# Mutating an antibody Fv against an EfeO-type cupredoxin-like protein

Target, an EfeO-type cupredoxin-like domain-containing protein from Actinomycetota: MKIRKCTGIVMAALLLISCGGSAEKKAVAPPMDGVVRVTTYDSQKFDAEMYEAEEGLVKIEYLLDGFQSHTLVIEGMEDDFKLEVGDEKTALGEIELKAGRYILYCDIAGHRTSGMEAKLLVS

Starting Fv: VH: QVQLKESGPGLVAPSQSLSITCTVSGFSLTGYFDNWIRQPPGKGLEWLGMIFGGGNAFYNSALKSRLSITKDNSKSQVFLKMNSLQTDDTARYYCAREYYDGGGDDTAEYWGQGTLVTVSA VL: DIQMTQTTSSLSASLGDRVTISCRASHDIRKFLNWYQQKPDGTLKLLIYYAKKLASGVPSRFSGSGSGTDYSLTISNLEQEDVATYFCQQDYGTAWTFGGGTKLEIK

Folding the sequences together gives this model.
């Protein structure tokens, strides 16, 4: 199998890229230190219900394992932070966060209520 | 004035189901979670589960098979259902709402007064 | 699950005293530790969150400290209205767990 249309969605890490049919599977590298990785799917869920970060400049890597477009926002900070995946399978962003608890969600209509919300614990 | 109030059946027979409603008033913000907690007479507090503002619920793993938490945001209500009640499910049942403003320092939490549910033949 | 232990189940003190209530977590909870007051009528109120932050409307004679697995609540200048049971609780994960409580009485 070979990877044909799996484009450079890898920003600073190796990604598991699954291309259908005869496509070659690519191993996904572990998250880099200090980067919060959130993976999302066509099933309209995140890979975890809770994520952790250190206080300060929080770096978030958003990965799509699938084809459906999704966003990632922080409740109350939607104007300051938004990532989008779909045609691009990876997005990177960063935001300054104080220690505390935050809500991550997808703002596409119906996706939050389908399960696309999680906690982010910053300490 | 944020207020939470639990409304439940008071007395329930064993093997029946419990339904409790938490009604929230004076709250118009969106960054929150709702929790259910119970306390058997003379004992400590046991978390039952939580529900996100978007309606996704998570449960105490020991009780998950008997619990359902749902909500109706249009009525500002959160619902607890527990199936297959036994006498050791006798407790005061509380709802609590956690608020986060997305900026860190202004966490607030509001509790209902609790409602006593007695499971007795 | 993260277990929370309050080894002192009851405590008796005089008005004006300073009392300290301890709480230990089975795992590092990264200061995601809350303190609650339960009055004799069953009313529950958040006192302290994130180990040491004072909740709105709580008197400044209440304070919290700790990190990692070891936490404490201090009540300075004890008043009659402080007769209650005090619970620690972790909210590090999705699930909450509570300590067994410490009942405070005035002698």

The site spanned target strands around R101, I103 and E117–K119, the R112–S114 helix, and nearby residues including E49, E52 and E75. All structures and binding outcomes here were computed, not measured.

Numbering is sequential along each chain rather than by an antibody scheme. Binder residues are marked heavy or light; all others are the target's. Each round was made from, and compared with, the best design so far, called the reference.

## 1. Heavy T30W, G102F and G103E

Heavy T30 in CDR-H1 hydrogen-bonded to E75. In CDR-H3, heavy G102 grazed E75, M77 and Y102, and heavy G103 grazed K98 and Y102. Together, the mutations were a predicted setback.

Heavy W30 lay against G76 and heavy F102 against E75–M77, while heavy E103 found no stable partner. The new packing apparently did not repay the loss of the E75 bond and of heavy Y100's hold on R101.

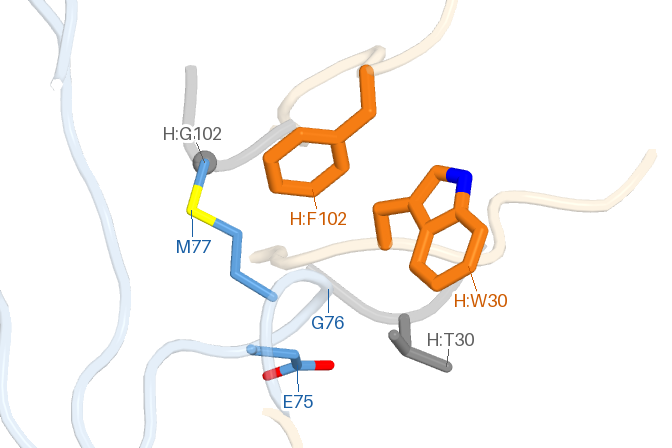
Heavy G102F and T30W near E75, G76 and M77, with old side chains gray (overlaid on the new pose), new ones orange and target residues blue. Dashes in these pictures mark polar contacts in a single prediction; some don't hold up in repeat predictions, and the text doesn't count them.

## 2. Heavy G54A

The backbone of heavy G54 in CDR-H2 hydrogen-bonded to E117. Given alanine here, the model expected diminished binding.

The bond survived and the methyl group met R112, but surrounding contacts shifted, with heavy F52 leaving K119 and heavy N56 no longer resting on G115. Even a small side chain may have displaced the loop.

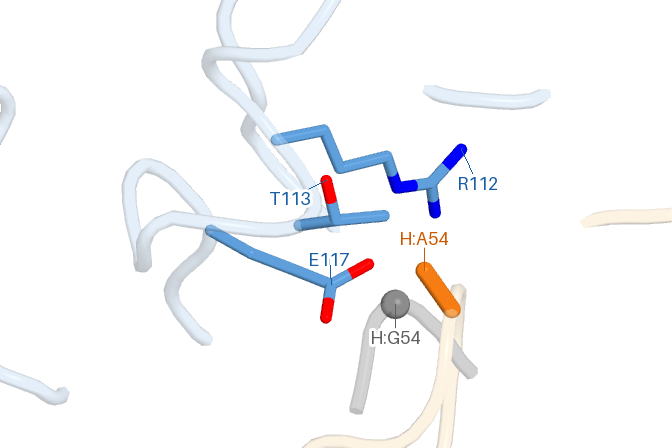
Heavy G54A beside R112, T113 and E117.

## 3. Heavy N56K and light R30E

Heavy N56 in CDR-H2 hydrogen-bonded to E117 and the backbone of R112 and G115. Light R30 in CDR-L1 formed a salt bridge with E52. The pair severely impaired predicted binding.

No reliable pose emerged. Lysine probably could not reproduce the amide's bonds, and glutamate may have repelled E52.

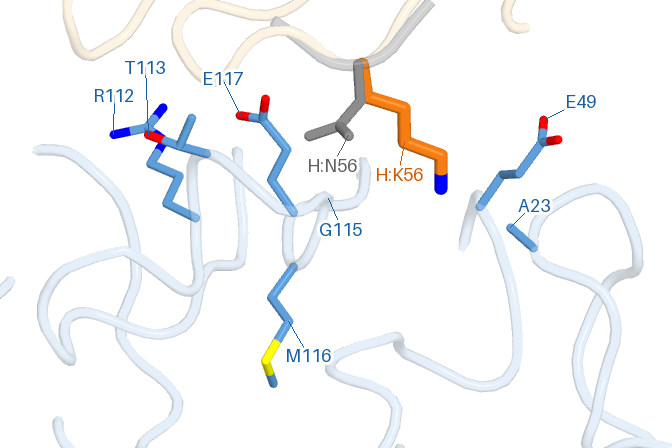
Heavy N56K with R112, G115 and E117.

## 4. Heavy G54R and E98Q

Heavy G54 bonded to E117, and heavy E98 in CDR-H3 paired with R101. With both mutated, the modelled complex was much weaker.

Its arrangement was uncertain. Arginine may have crowded R112, while glutamine removed a charge complementary to R101.

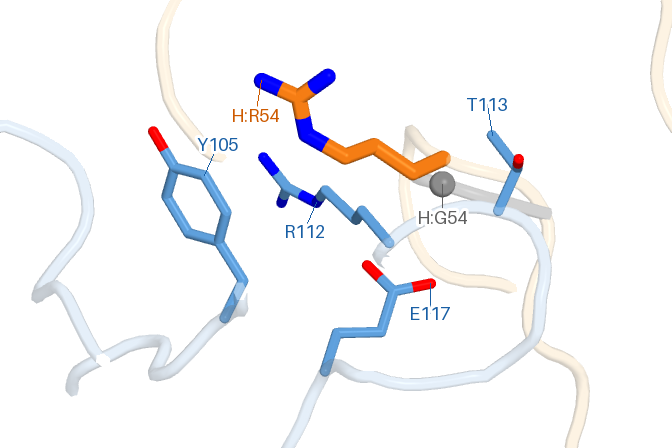
Heavy G54R overlaid on the reference pose, near R112, T113 and E117.

## 5. Heavy N56K and light R30S

These again replaced the asparagine bonded to R112, G115 and E117 and the arginine paired with E52. The prediction was a large setback.

Heavy K56 lay along G115 and E117, keeping only a backbone bond to E117, and light S30 merely brushed S123. The bonds from heavy G54 to E117 and light T94 to E49 also disappeared. Charge reversal at light 30 was thus unnecessary for a large drop, though neither position was tested alone.

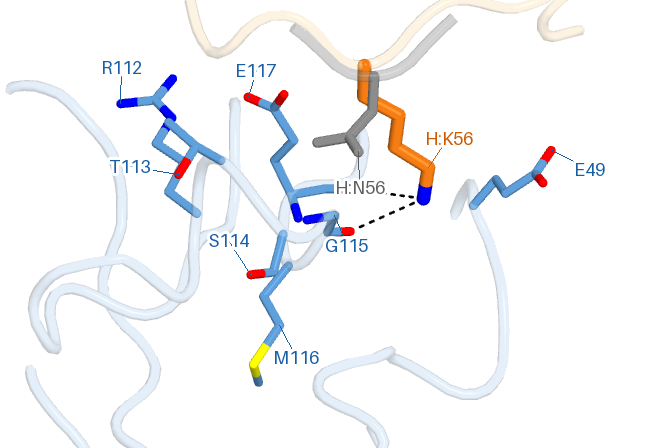
Heavy N56K near R112, T113, G115 and E117.

## 6. Heavy G31W, heavy G102Q and light Y92L

Heavy G31 in CDR-H1 made a backbone bond to E75, heavy G102 sat at the interface edge, and light Y92 in CDR-L3 lay against E52 and hydrogen-bonded to it. The model expected greatly diminished binding.

It could not place the Fv with confidence. Loss of the tyrosine hydroxyl or added bulk at either glycine could have contributed.

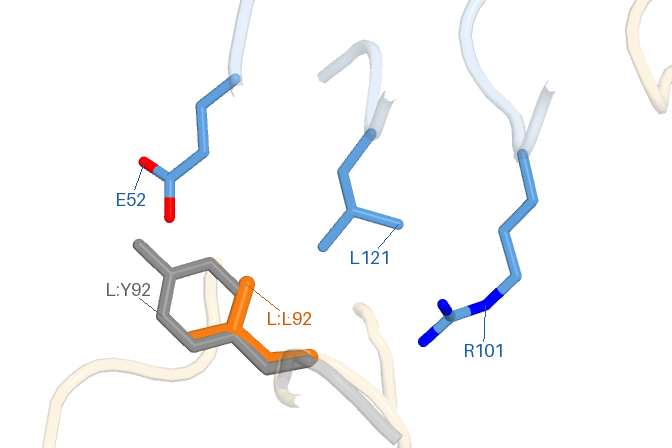
Light Y92L with E52, R101 and L121.

## 7. Heavy Y32S, G53R and D105G

Heavy Y32 in CDR-H1 grazed I103, heavy G53 in CDR-H2 grazed E117, and heavy D105 in CDR-H3 formed a salt bridge with K98. These mutations improved predicted binding, and all were carried into the new reference.

Heavy R53 formed a salt bridge with E75 and lay against R112 despite their like charges. Heavy S32, F52 and Y100 gained packing on I103, with heavy Y100 also reaching Y102. The new charge pair and closer fit plausibly outweighed losing the K98 bridge and heavy T30's bond to E75, but no single mutation could be credited.

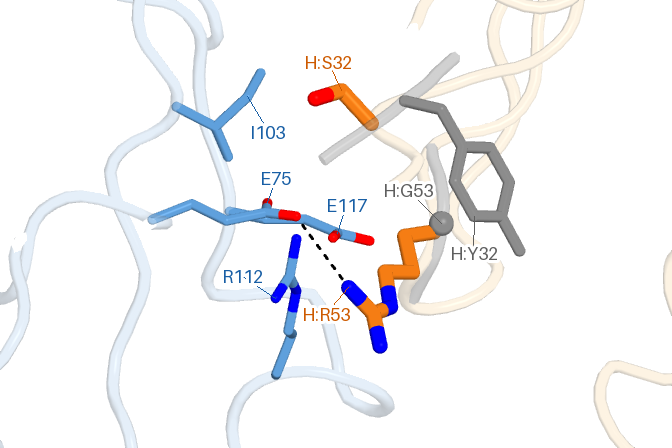
Heavy G53R and Y32S with E75, I103, R112 and E117.

## 8. Heavy F58V

Heavy F58 in CDR-H2 rested against E49. With valine, the modelled complex was much weaker.

Valine still touched E49, so the contacts did not explain the drop.

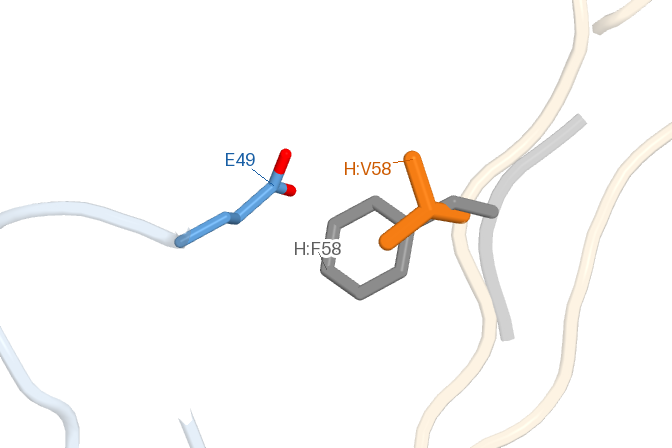
Heavy F58V beside E49.

## 9. Heavy G54L

Heavy G54 still held its backbone bond to E117. Leucine was a large predicted setback.

It pressed against R112 and T113, but the E117 bond vanished, as did packing between heavy R53 and R112. Bulk probably pushed the loop out of position.

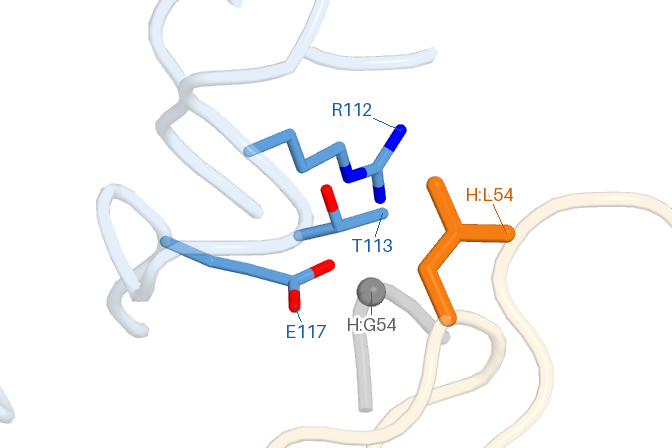
Heavy G54L with R112, T113 and E117.

## 10. Heavy G104A

Heavy G104 in CDR-H3 had only glancing contact with K98 and Y102. The model expected diminished binding from alanine.

Heavy A104 brushed K98 alone. So small a contact change explained little; the loop may have needed glycine's flexibility.

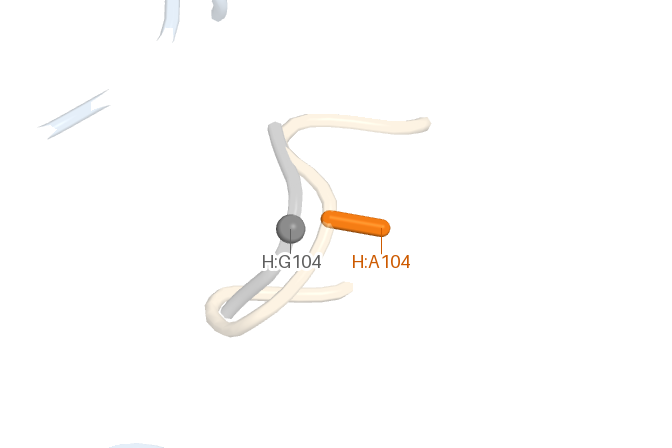
Close-up of heavy G104A, with no target residue near enough to draw.

## 11. Heavy F33W

Heavy F33 in CDR-H1 lay against K119. Tryptophan severely impaired predicted binding.

The indole reached R101 and I103 as well, but heavy F52, R53 and Y100 lost packing on I103, R112 and Y102, respectively. The larger ring seemed to gain contact at its neighbors' expense.

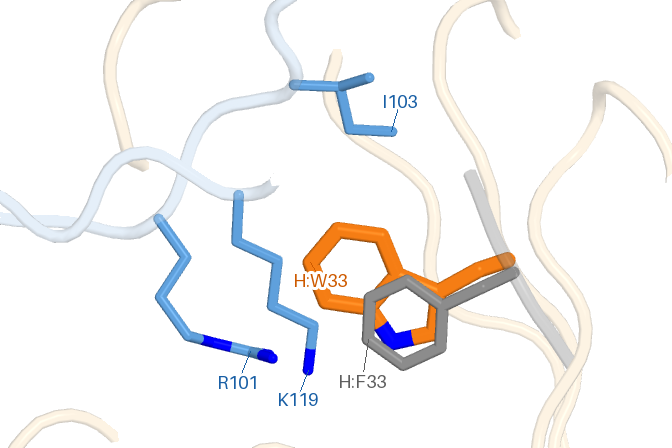
Heavy F33W with R101, I103 and K119.

## 12. Heavy Y100R

Heavy Y100 in CDR-H3 covered R101, Y102 and I103. With arginine, the modelled complex was far weaker.

Heavy R100 touched R101 and bonded to its backbone but left Y102 and I103. A flexible cation probably suited this partly hydrophobic, positively charged patch less than a flat ring did.

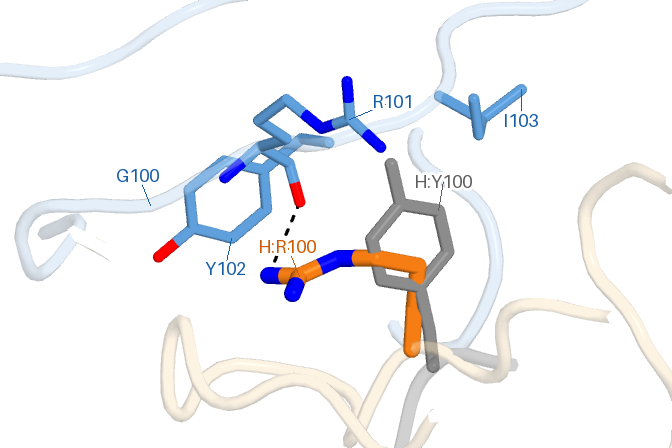
Heavy Y100R beside G100, R101, Y102 and I103.

## 13. Heavy F52I, heavy N56G and light D91K

In CDR-H2, heavy F52 covered I103 and E117–K119, and heavy N56 bonded to R112 and E117. Light D91 in CDR-L3 formed a salt bridge with R101. The combination was a large predicted setback.

No dependable pose was found. Losing the ring, losing the amide and placing a positive charge beside R101 were all plausible causes.

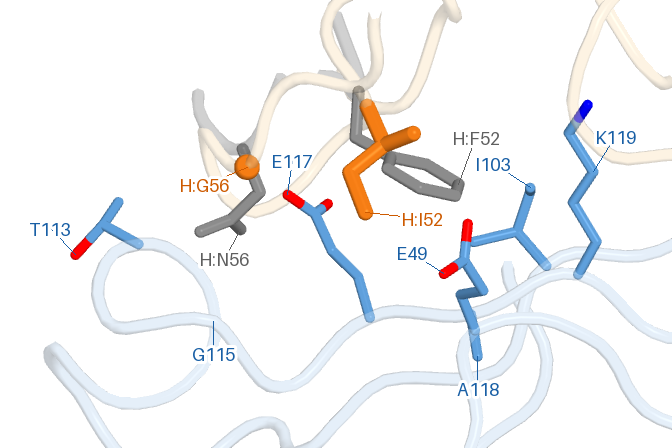
Heavy F52I and N56G overlaid on the reference pose, near I103, G115 and E117–K119.

## 14. Heavy G54K and E98I

Heavy G54 bonded to E117, while heavy E98 by now only grazed R101. The model expected sharply diminished binding.

The pose was unresolved. Crowding at heavy 54 would fit the earlier rounds, although heavy E98I may also have mattered.

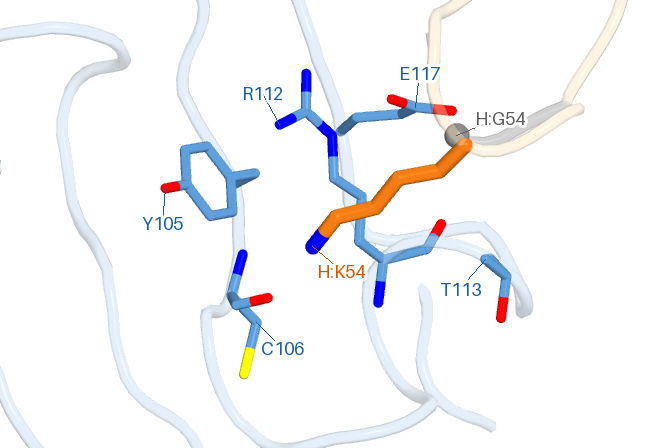
Heavy G54K overlaid on the reference pose, near R112, T113 and E117.

## 15. Heavy M50Q and light K53R

Heavy M50 in CDR-H2 skimmed K119, and light K53 in CDR-L2 hydrogen-bonded to the A99 backbone. The pair improved predicted binding, and both joined the reference.

Heavy Q50 gained a hydrogen bond to K119 and light R53 kept the A99 bond, while heavy F52 slipped off I103. Giving the lysine an amide partner may have helped, but the mutations were not separated.

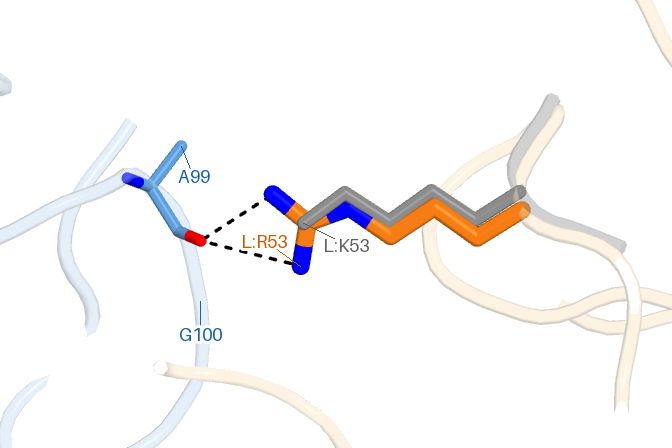
Light K53R near A99 and G100.

## 16. Heavy F58N

Heavy F58 still rested against E49. With asparagine, the modelled complex was about as tight as before, and the reference kept phenylalanine.

Heavy N58 hydrogen-bonded to E49, while light R30 lost its bridge to E52. A polar bond could apparently stand in for the ring's broad contact, whereas valine had offered neither.

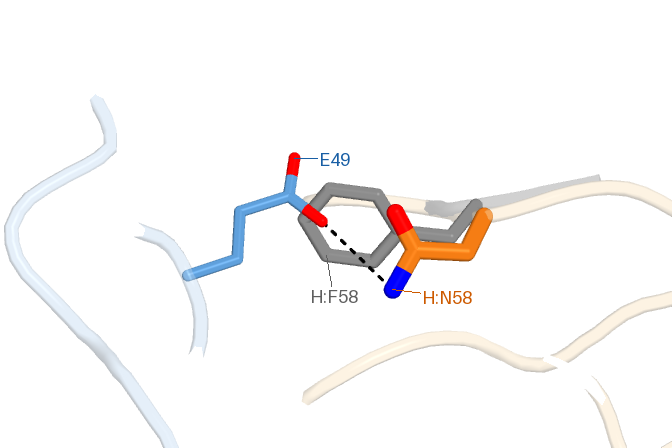
Heavy F58N beside E49.

## 17. Heavy F33L

In the current reference, heavy F33 contacted both I103 and K119. Leucine was a predicted improvement and was kept.

Heavy L33 stayed against K119 but gave up I103, which heavy F52 regained. Taken with the tryptophan result, this suggested that a smaller hydrophobic side chain let its neighbors fit better.

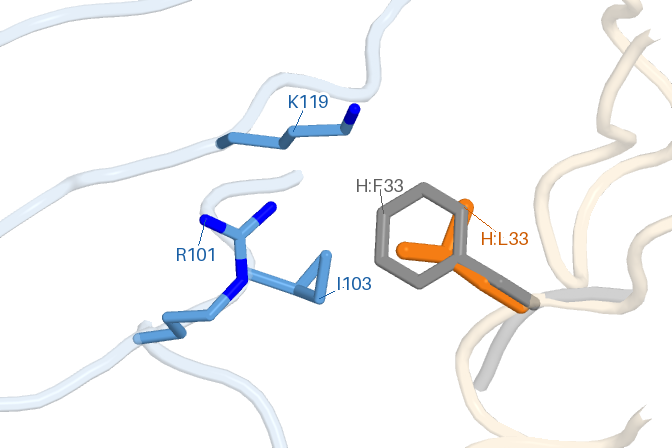
Heavy F33L with R101, I103 and K119.

## The resulting design

The best design carried heavy Y32S, F33L, M50Q, G53R and D105G plus light K53R. Its predicted binding was far better than the starting Fv's, with a confidently modelled interface.

Final Fv: VH: QVQLKESGPGLVAPSQSLSITCTVSGFSLTGSLDNWIRQPPGKGLEWLGQIFRGGNAFYNSALKSRLSITKDNSKSQVFLKMNSLQTDDTARYYCAREYYDGGGGDTAEYWGQGTLVTVSA VL: DIQMTQTTSSLSASLGDRVTISCRASHDIRKFLNWYQQKPDGTLKLLIYYAKRLASGVPSRFSGSGSGTDYSLTISNLEQEDVATYFCQQDYGTAWTFGGGTKLEIK

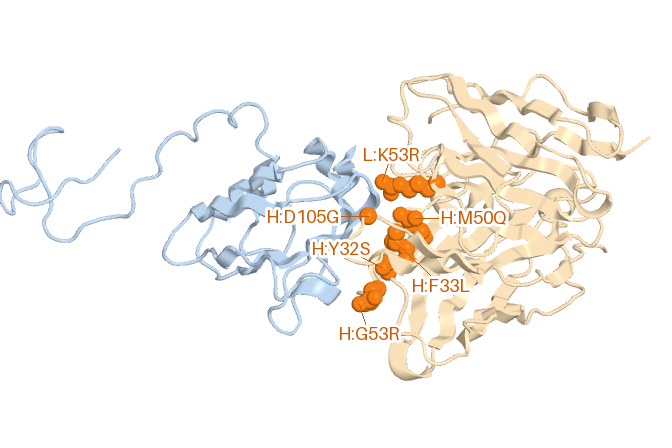
The final complex, with the target pale blue, the binder pale orange and side chains differing from the start as orange spheres.

## What the target wants

The predictions favored hydrophobic cover across R101–I103 and E117–K119: aromatic heavy Y100 and F52, with a compact leucine at heavy 33. Light F32 added a ring over R101 and L121.

Around this core, the best model gave charged target residues complementary partners. Light D91 met R101, light R30 and Y92 met E52, heavy R53 and S32 met E75, and heavy Q50 met K119. Heavy N56 bonded to E117 and the R112 backbone. These positions, like heavy F52, were changed only in combinations, so their individual worth remained uncertain. Facing E49, heavy 58 accepted phenylalanine or asparagine.

The predictions favored keeping glycine at heavy 54, where every variant with a side chain fared worse, and at heavy 104. They argued against tryptophan at heavy 33, valine at heavy 58, arginine at heavy 100, and added bulk that gains contacts by displacing its neighbors.